# Designing a minibinder against a DUF695 domain-containing protein

The target is a DUF695 domain-containing protein from Sphingobacteriaceae.

Target sequence: MFARLFQFYREKSWLNWFLSVPLDYKNMKWISTNVVYDEFPLYLRRPDYQDVWNYKIRFTQRLNISHHLDKVKQNGLPESDYNLSLSDFDSDLCNLFDDHSEGIIFLIETYGGERNYWYYISEQTDYLNKIERIRQEFPNNAIESDLNDDTNWGFIKSYPFEIYNK

Starting binder: MFEAKSGNITFRLIPKGKGKYEFIIQDDLDPSNKIVKHLKKEDEDLKLVIEKFKAGGSEYIEE

Every structure and outcome here is a computed prediction, with no measured affinity behind it.

1. What does D27F do in the binder's third strand? The score is essentially unchanged. An aromatic ring replaces an acidic side chain, but neither version can be placed reliably on the target. The starting design remains the parent sequence, the best design so far and the one that receives the next mutation.

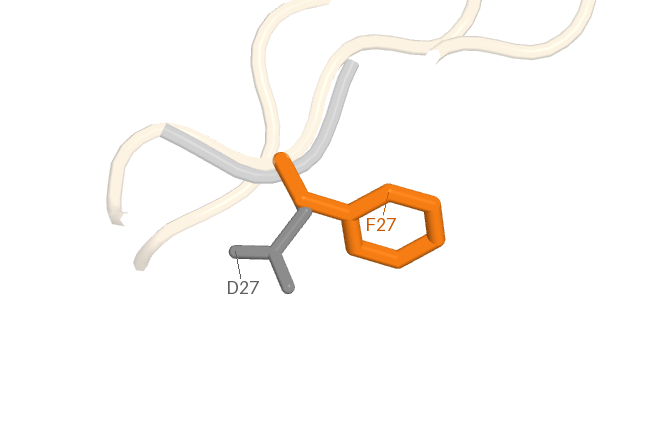
D27F is shown with the old side chain gray and the new one orange; target residues, blue in close-ups, are too distant to appear here. Throughout, dashed lines are the polar contacts of just the one model drawn; only those that persist from model to model count as bonds in the text.

2. Does I25M, in the same strand, make a difference? The predicted effect is neutral. Methionine is more flexible than isoleucine and still hydrophobic, but the binder's placement is uncertain with either, and the mutation is dropped.

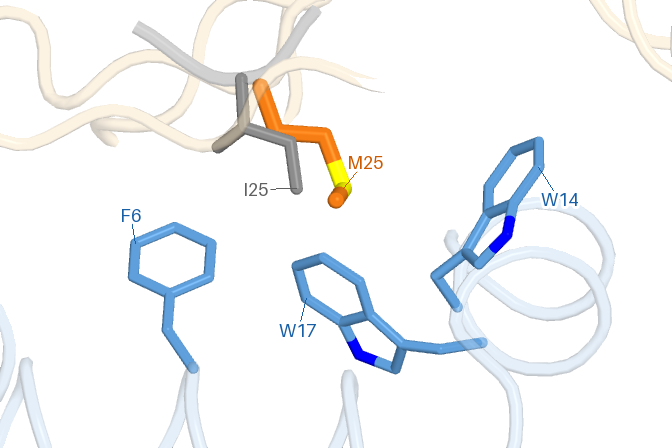
I25M is shown with target residues F6, W14 and W17.

3. How does L39M fare in the fourth strand? It comes out level with the parent sequence. Exchanging one hydrophobic side chain for another leaves no dependable interface to interpret, and leucine stays.

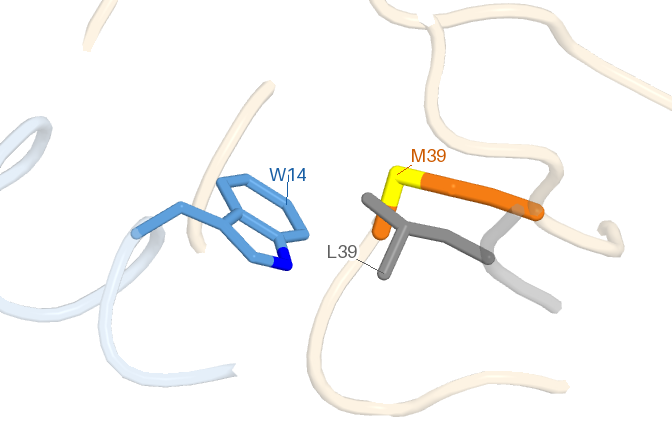
L39M appears beside target W14.

4. What happens with S6D in the first strand? The score hardly moves. Where the serine version has no settled placement, the aspartate is modelled against target V21. That contact brings no evident advantage, so the parent sequence stands.

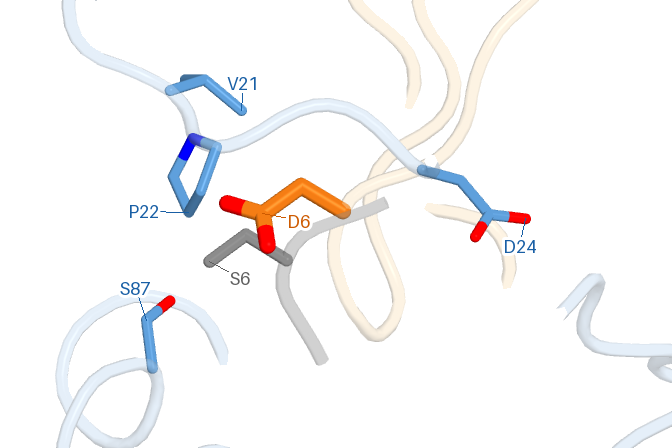
S6D is drawn with target V21, P22, D24 and S87.

5. Does I25L change the picture? By the score, it is a tie. Leucine moves the side chain's branch point away from the backbone, but like methionine here it yields no trustworthy binding geometry. Isoleucine is retained.

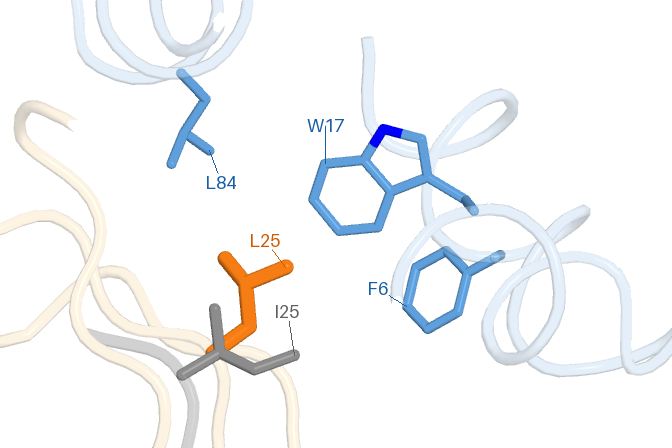
I25L is shown with target F6, W17 and L84.

6. What about L29F, in the loop after the third strand? Its predicted effect is negligible. The ring offers a broader hydrophobic surface, yet where the binder sits remains unresolved, and the variant is set aside.

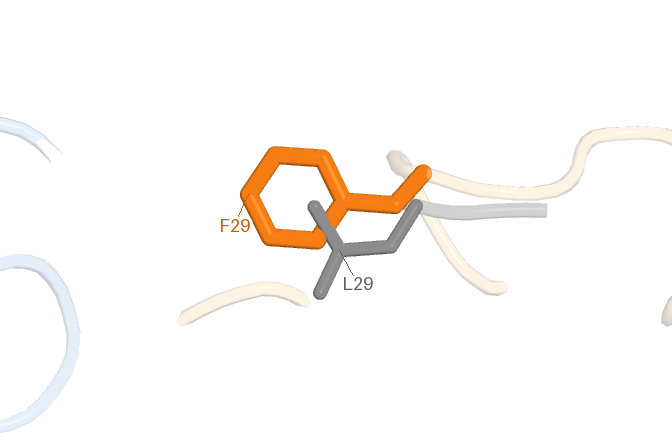
L29F is shown with no target residue near enough to draw.

7. How does the binder respond to S58P, in the loop after its helix? The variant scores about the same. Proline restricts the backbone, but neither version docks convincingly, so the parent sequence keeps its serine.

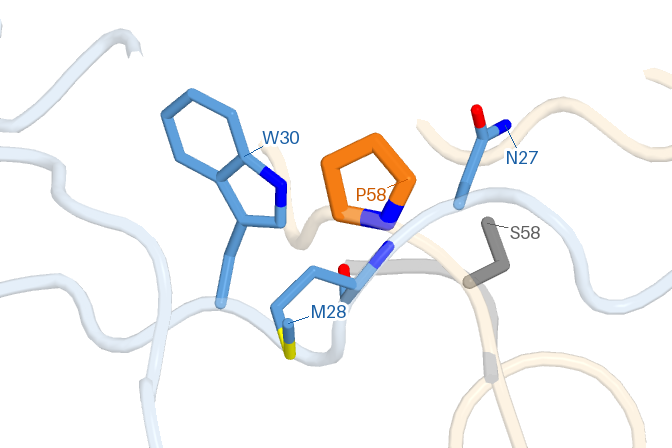
S58P appears with target N27, M28 and W30, with the old binder overlaid on the new pose.

8. What does S6F bring to the first strand? There is no appreciable change in the score. A large hydrophobic ring does no more than aspartate did at this position, and its contacts are too uncertain to read. The mutation is not kept.

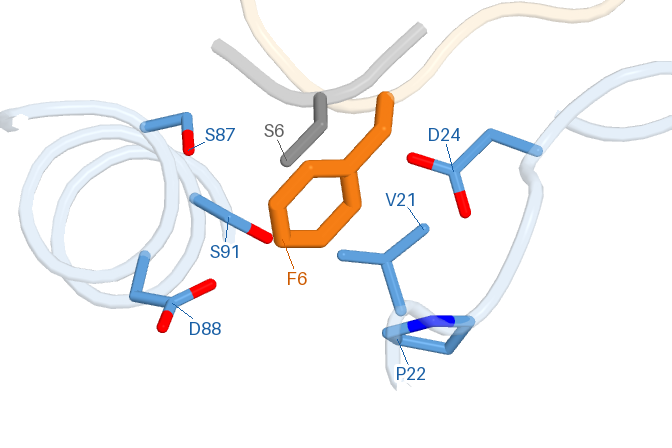
S6F is drawn with target V21, P22, D24, S87, D88 and S91.

9. Does I9V matter in the second strand? The variant is neither superior nor inferior by the score. Valine trims a carbon while keeping the branching that suits a strand. Placement is doubtful before and after, and the starting design is still the parent sequence.

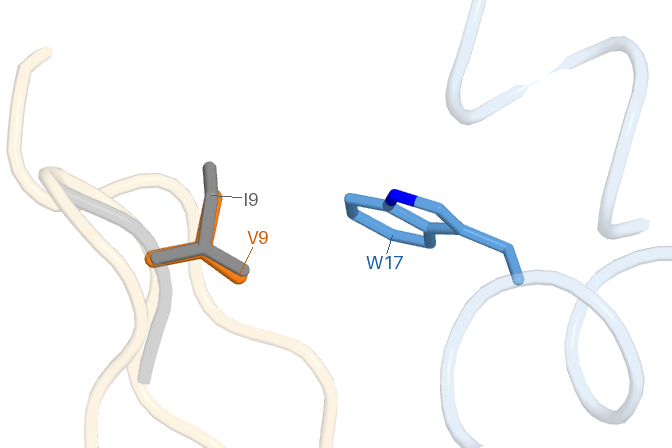
I9V is shown near target W17, with the old binder overlaid on the new pose.

10. What follows from G56L, at the end of the binder's helix? The predicted effect is strongly positive. The glycine version has no reliable placement, whereas the new leucine rests against target F18 and L23. Leucine supplies a hydrophobic side chain where there was none and generally favors a helix more than glycine does, so either property may help settle the binder on this nonpolar patch. The variant becomes the parent sequence.

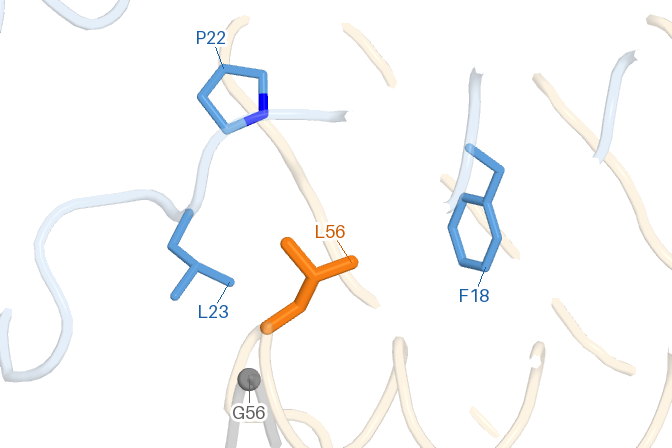
G56L appears with target F18, P22 and L23, with the old binder overlaid on the new pose.

11. How does S58Y fare in the nearby loop? It is superior by the score. Serine makes no consistent contact, while tyrosine hydrogen-bonds to the backbone of target D24 and lies against target K26, suggesting that its longer reach bridges a gap to this target loop. The binder's first strand also engages: A4 and S6 meet target L23, and K5 forms a backbone-to-backbone hydrogen bond with target D24. Binder D28 loses contact with target Y43, as does binder L56 with target F18. S58Y is carried forward alongside G56L.

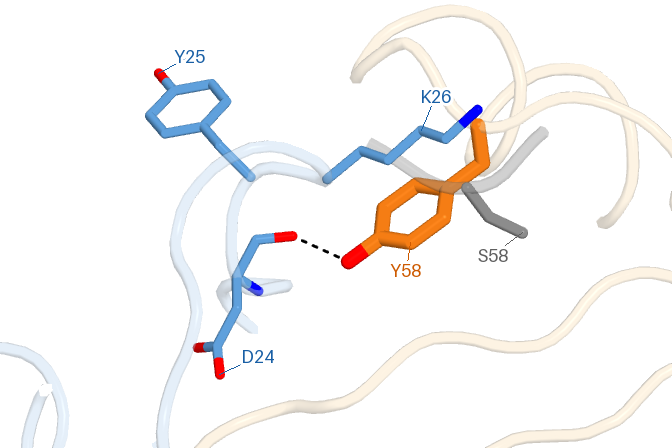
S58Y is shown with target D24, Y25 and K26, with the old binder overlaid on the new pose.

12. What happens when Y58L puts leucine there? The variant is far inferior by the score. Leucine only grazes target D24, giving up tyrosine's hydrogen bond and its packing against target K26. Binder S6 also leaves target L23, and new contacts from binder N33 to target S80 and binder I35 to target F6 do not compensate. Hydrophobicity alone seems insufficient at this position, and tyrosine stays.

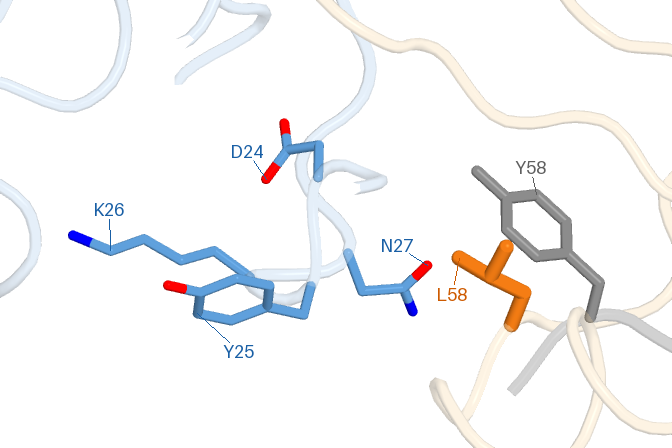
Y58L is drawn with target D24, Y25, K26 and N27.

13. Does I50L in the helix have an effect? Almost none is predicted. Neither side chain makes a lasting contact with the target, which is probably why this conservative exchange matters so little. The parent sequence is unchanged.

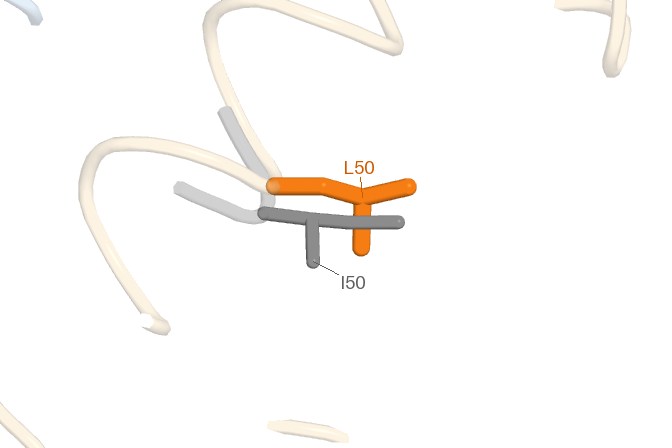
I50L is shown with no target residue close enough to include.

14. What does F11Y do in the second strand? The score stays about where it was. Phenylalanine sits among target W17, F18, V21 and L23. Tyrosine keeps the packing against F18, V21 and L23 and hydrogen-bonds to W17 instead, while binder I9 and I25 lose their contact with that tryptophan. The polar gain and the packing losses may cancel, and phenylalanine is retained.

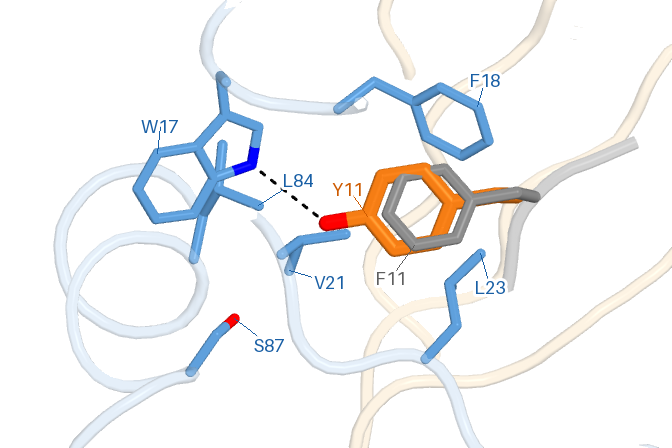
F11Y appears with target W17, F18, V21, L23, L84 and S87.

15. How does Y58K compare with the parent sequence? Its predicted effect is negative, though less severe than that of leucine. Lysine merely brushes target D24, without the backbone hydrogen bond or the packing against target K26, and a new contact between binder L48 and target L15 does not make up the difference. A long, flexible chain apparently cannot stand in for a rigid ring tipped with a hydroxyl. Tyrosine again stays.

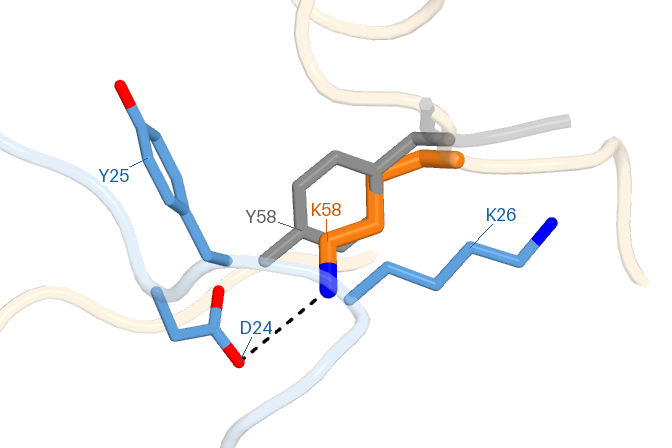
Y58K is shown with target D24, Y25 and K26.

16. What comes of L56R at the end of the helix? This variant is superior by the score. Like leucine, arginine lies against target L23, but it also hydrogen-bonds to that residue's backbone and reaches target Y25, while its own backbone bonds with that of target K26. Binder Y58 now meets target Y25 too, and binder D28 regains target Y43. Arginine plausibly suits this site because its carbon chain preserves the nonpolar contact while its tip donates to an exposed backbone carbonyl. The parent sequence now carries R56 and Y58.

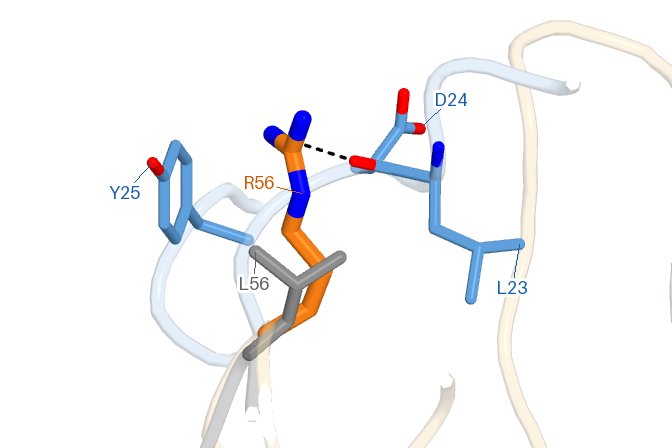
L56R is drawn with target L23, D24 and Y25.

17. What happens when F11M removes the ring in the second strand? The predicted effect is neutral. Methionine still reaches target W17, F18 and L23, though no longer V21. Binder S6 loses target L23, binder Y58 loses target Y25, and the backbone bond between binder R56 and target K26 disappears, all without a clear cost. A sizeable, largely nonpolar side chain seems sufficient here, but with no gain, the mutation is not adopted.

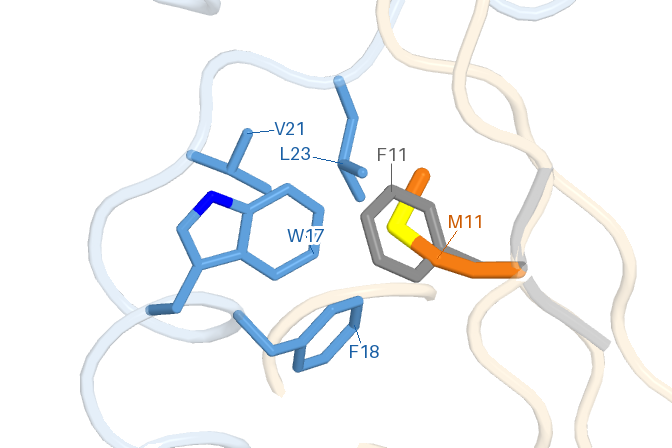
F11M appears with target W17, F18, V21 and L23.

18. Does D45E in the helix shift the result? The variant is on a par with the parent sequence. Both acidic side chains rest against target L15, so the extra carbon appears to add little. Contacts from binder D28 to target Y43 and binder L29 to target L77 drop out with no evident penalty. Aspartate stays.

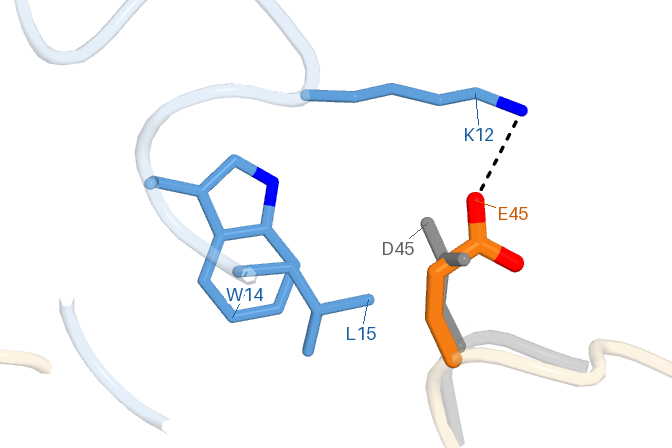
D45E is shown with target K12, W14 and L15.

19. How does K52I fare further along the helix? The predicted effect is strongly negative. Lysine hydrogen-bonds to the backbones of target F18, L19 and V21 while lying against target F18, L19 and L23. Isoleucine keeps only the packing with F18 and L19. Binder L48 also loses target L19, and binder R56 loses its backbone bond to target K26, though that bond disappears harmlessly in F11M. The likely explanation is that lysine's amino group caps the carbonyls exposed at the end of a target helix, which isoleucine cannot do. Lysine is kept.

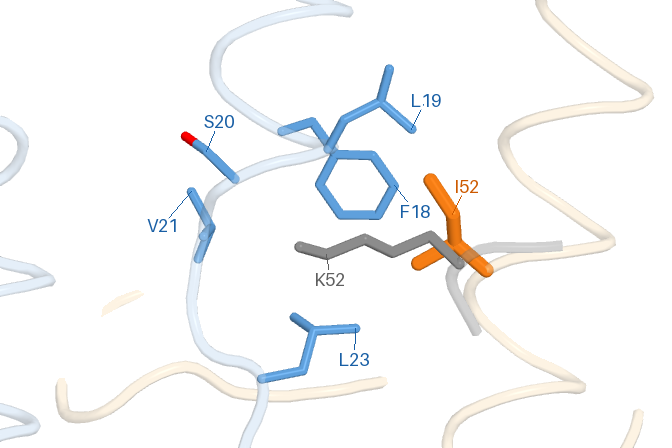
K52I is drawn with target F18, L19, S20, V21 and L23.

The best design overall is variant 16, which differs from the start by G56R and S58Y. It is far superior to the starting binder by the score, and its interface is predicted with confidence.

Final binder: MFEAKSGNITFRLIPKGKGKYEFIIQDDLDPSNKIVKHLKKEDEDLKLVIEKFKARGYEYIEE

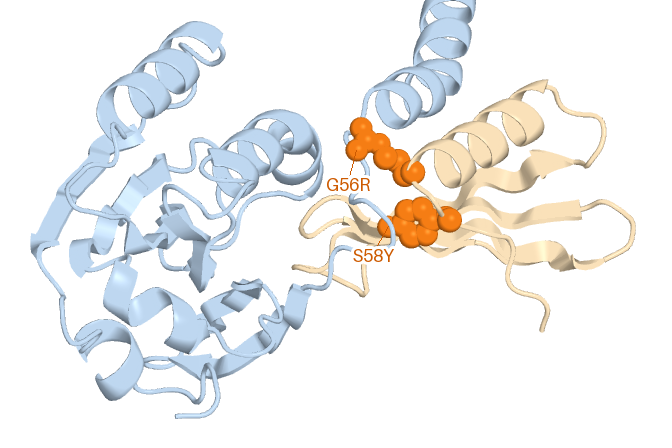
The whole final complex is shown with the target pale blue, the binder pale orange and the side chains changed by G56R and S58Y as orange spheres.

The predictions favor a binder that covers the target's hydrophobic helix and hydrogen-bonds to the exposed backbone at its end and in the following loop. The clearest evidence is at binder positions 52, 56 and 58. Position 52 favors lysine, which combines packing with bonds to the helix end. At position 56, leucine is far superior to glycine by the score, and arginine, reaching the backbone of target L23, is superior again. Position 58 favors tyrosine, which bonds to the backbone of target D24 and lies along target D24, Y25 and K26.

Hydrophobic side chains supply the cover in the final model. Binder F11, F23, I25, L39, V49 and F53 gather around target W14, W17 and F18, and position 11 also accepts tyrosine or methionine. To one side, binder N8, D27 and N33 hydrogen-bond to target S80 or N83, binder L29 nestles by target Y43 and L77, and binder D30 forms a salt bridge with target K73. Apart from position 11, these sites are either untested or mutated only before the binder has a reliable placement, so their preferences remain open.

The changes to avoid, by these predictions, are a return to glycine at binder position 56, serine, leucine or lysine in place of Y58, and isoleucine in place of K52. The largest predicted losses both come from replacing a side chain that hydrogen-bonds to the target's backbone with a purely hydrophobic one.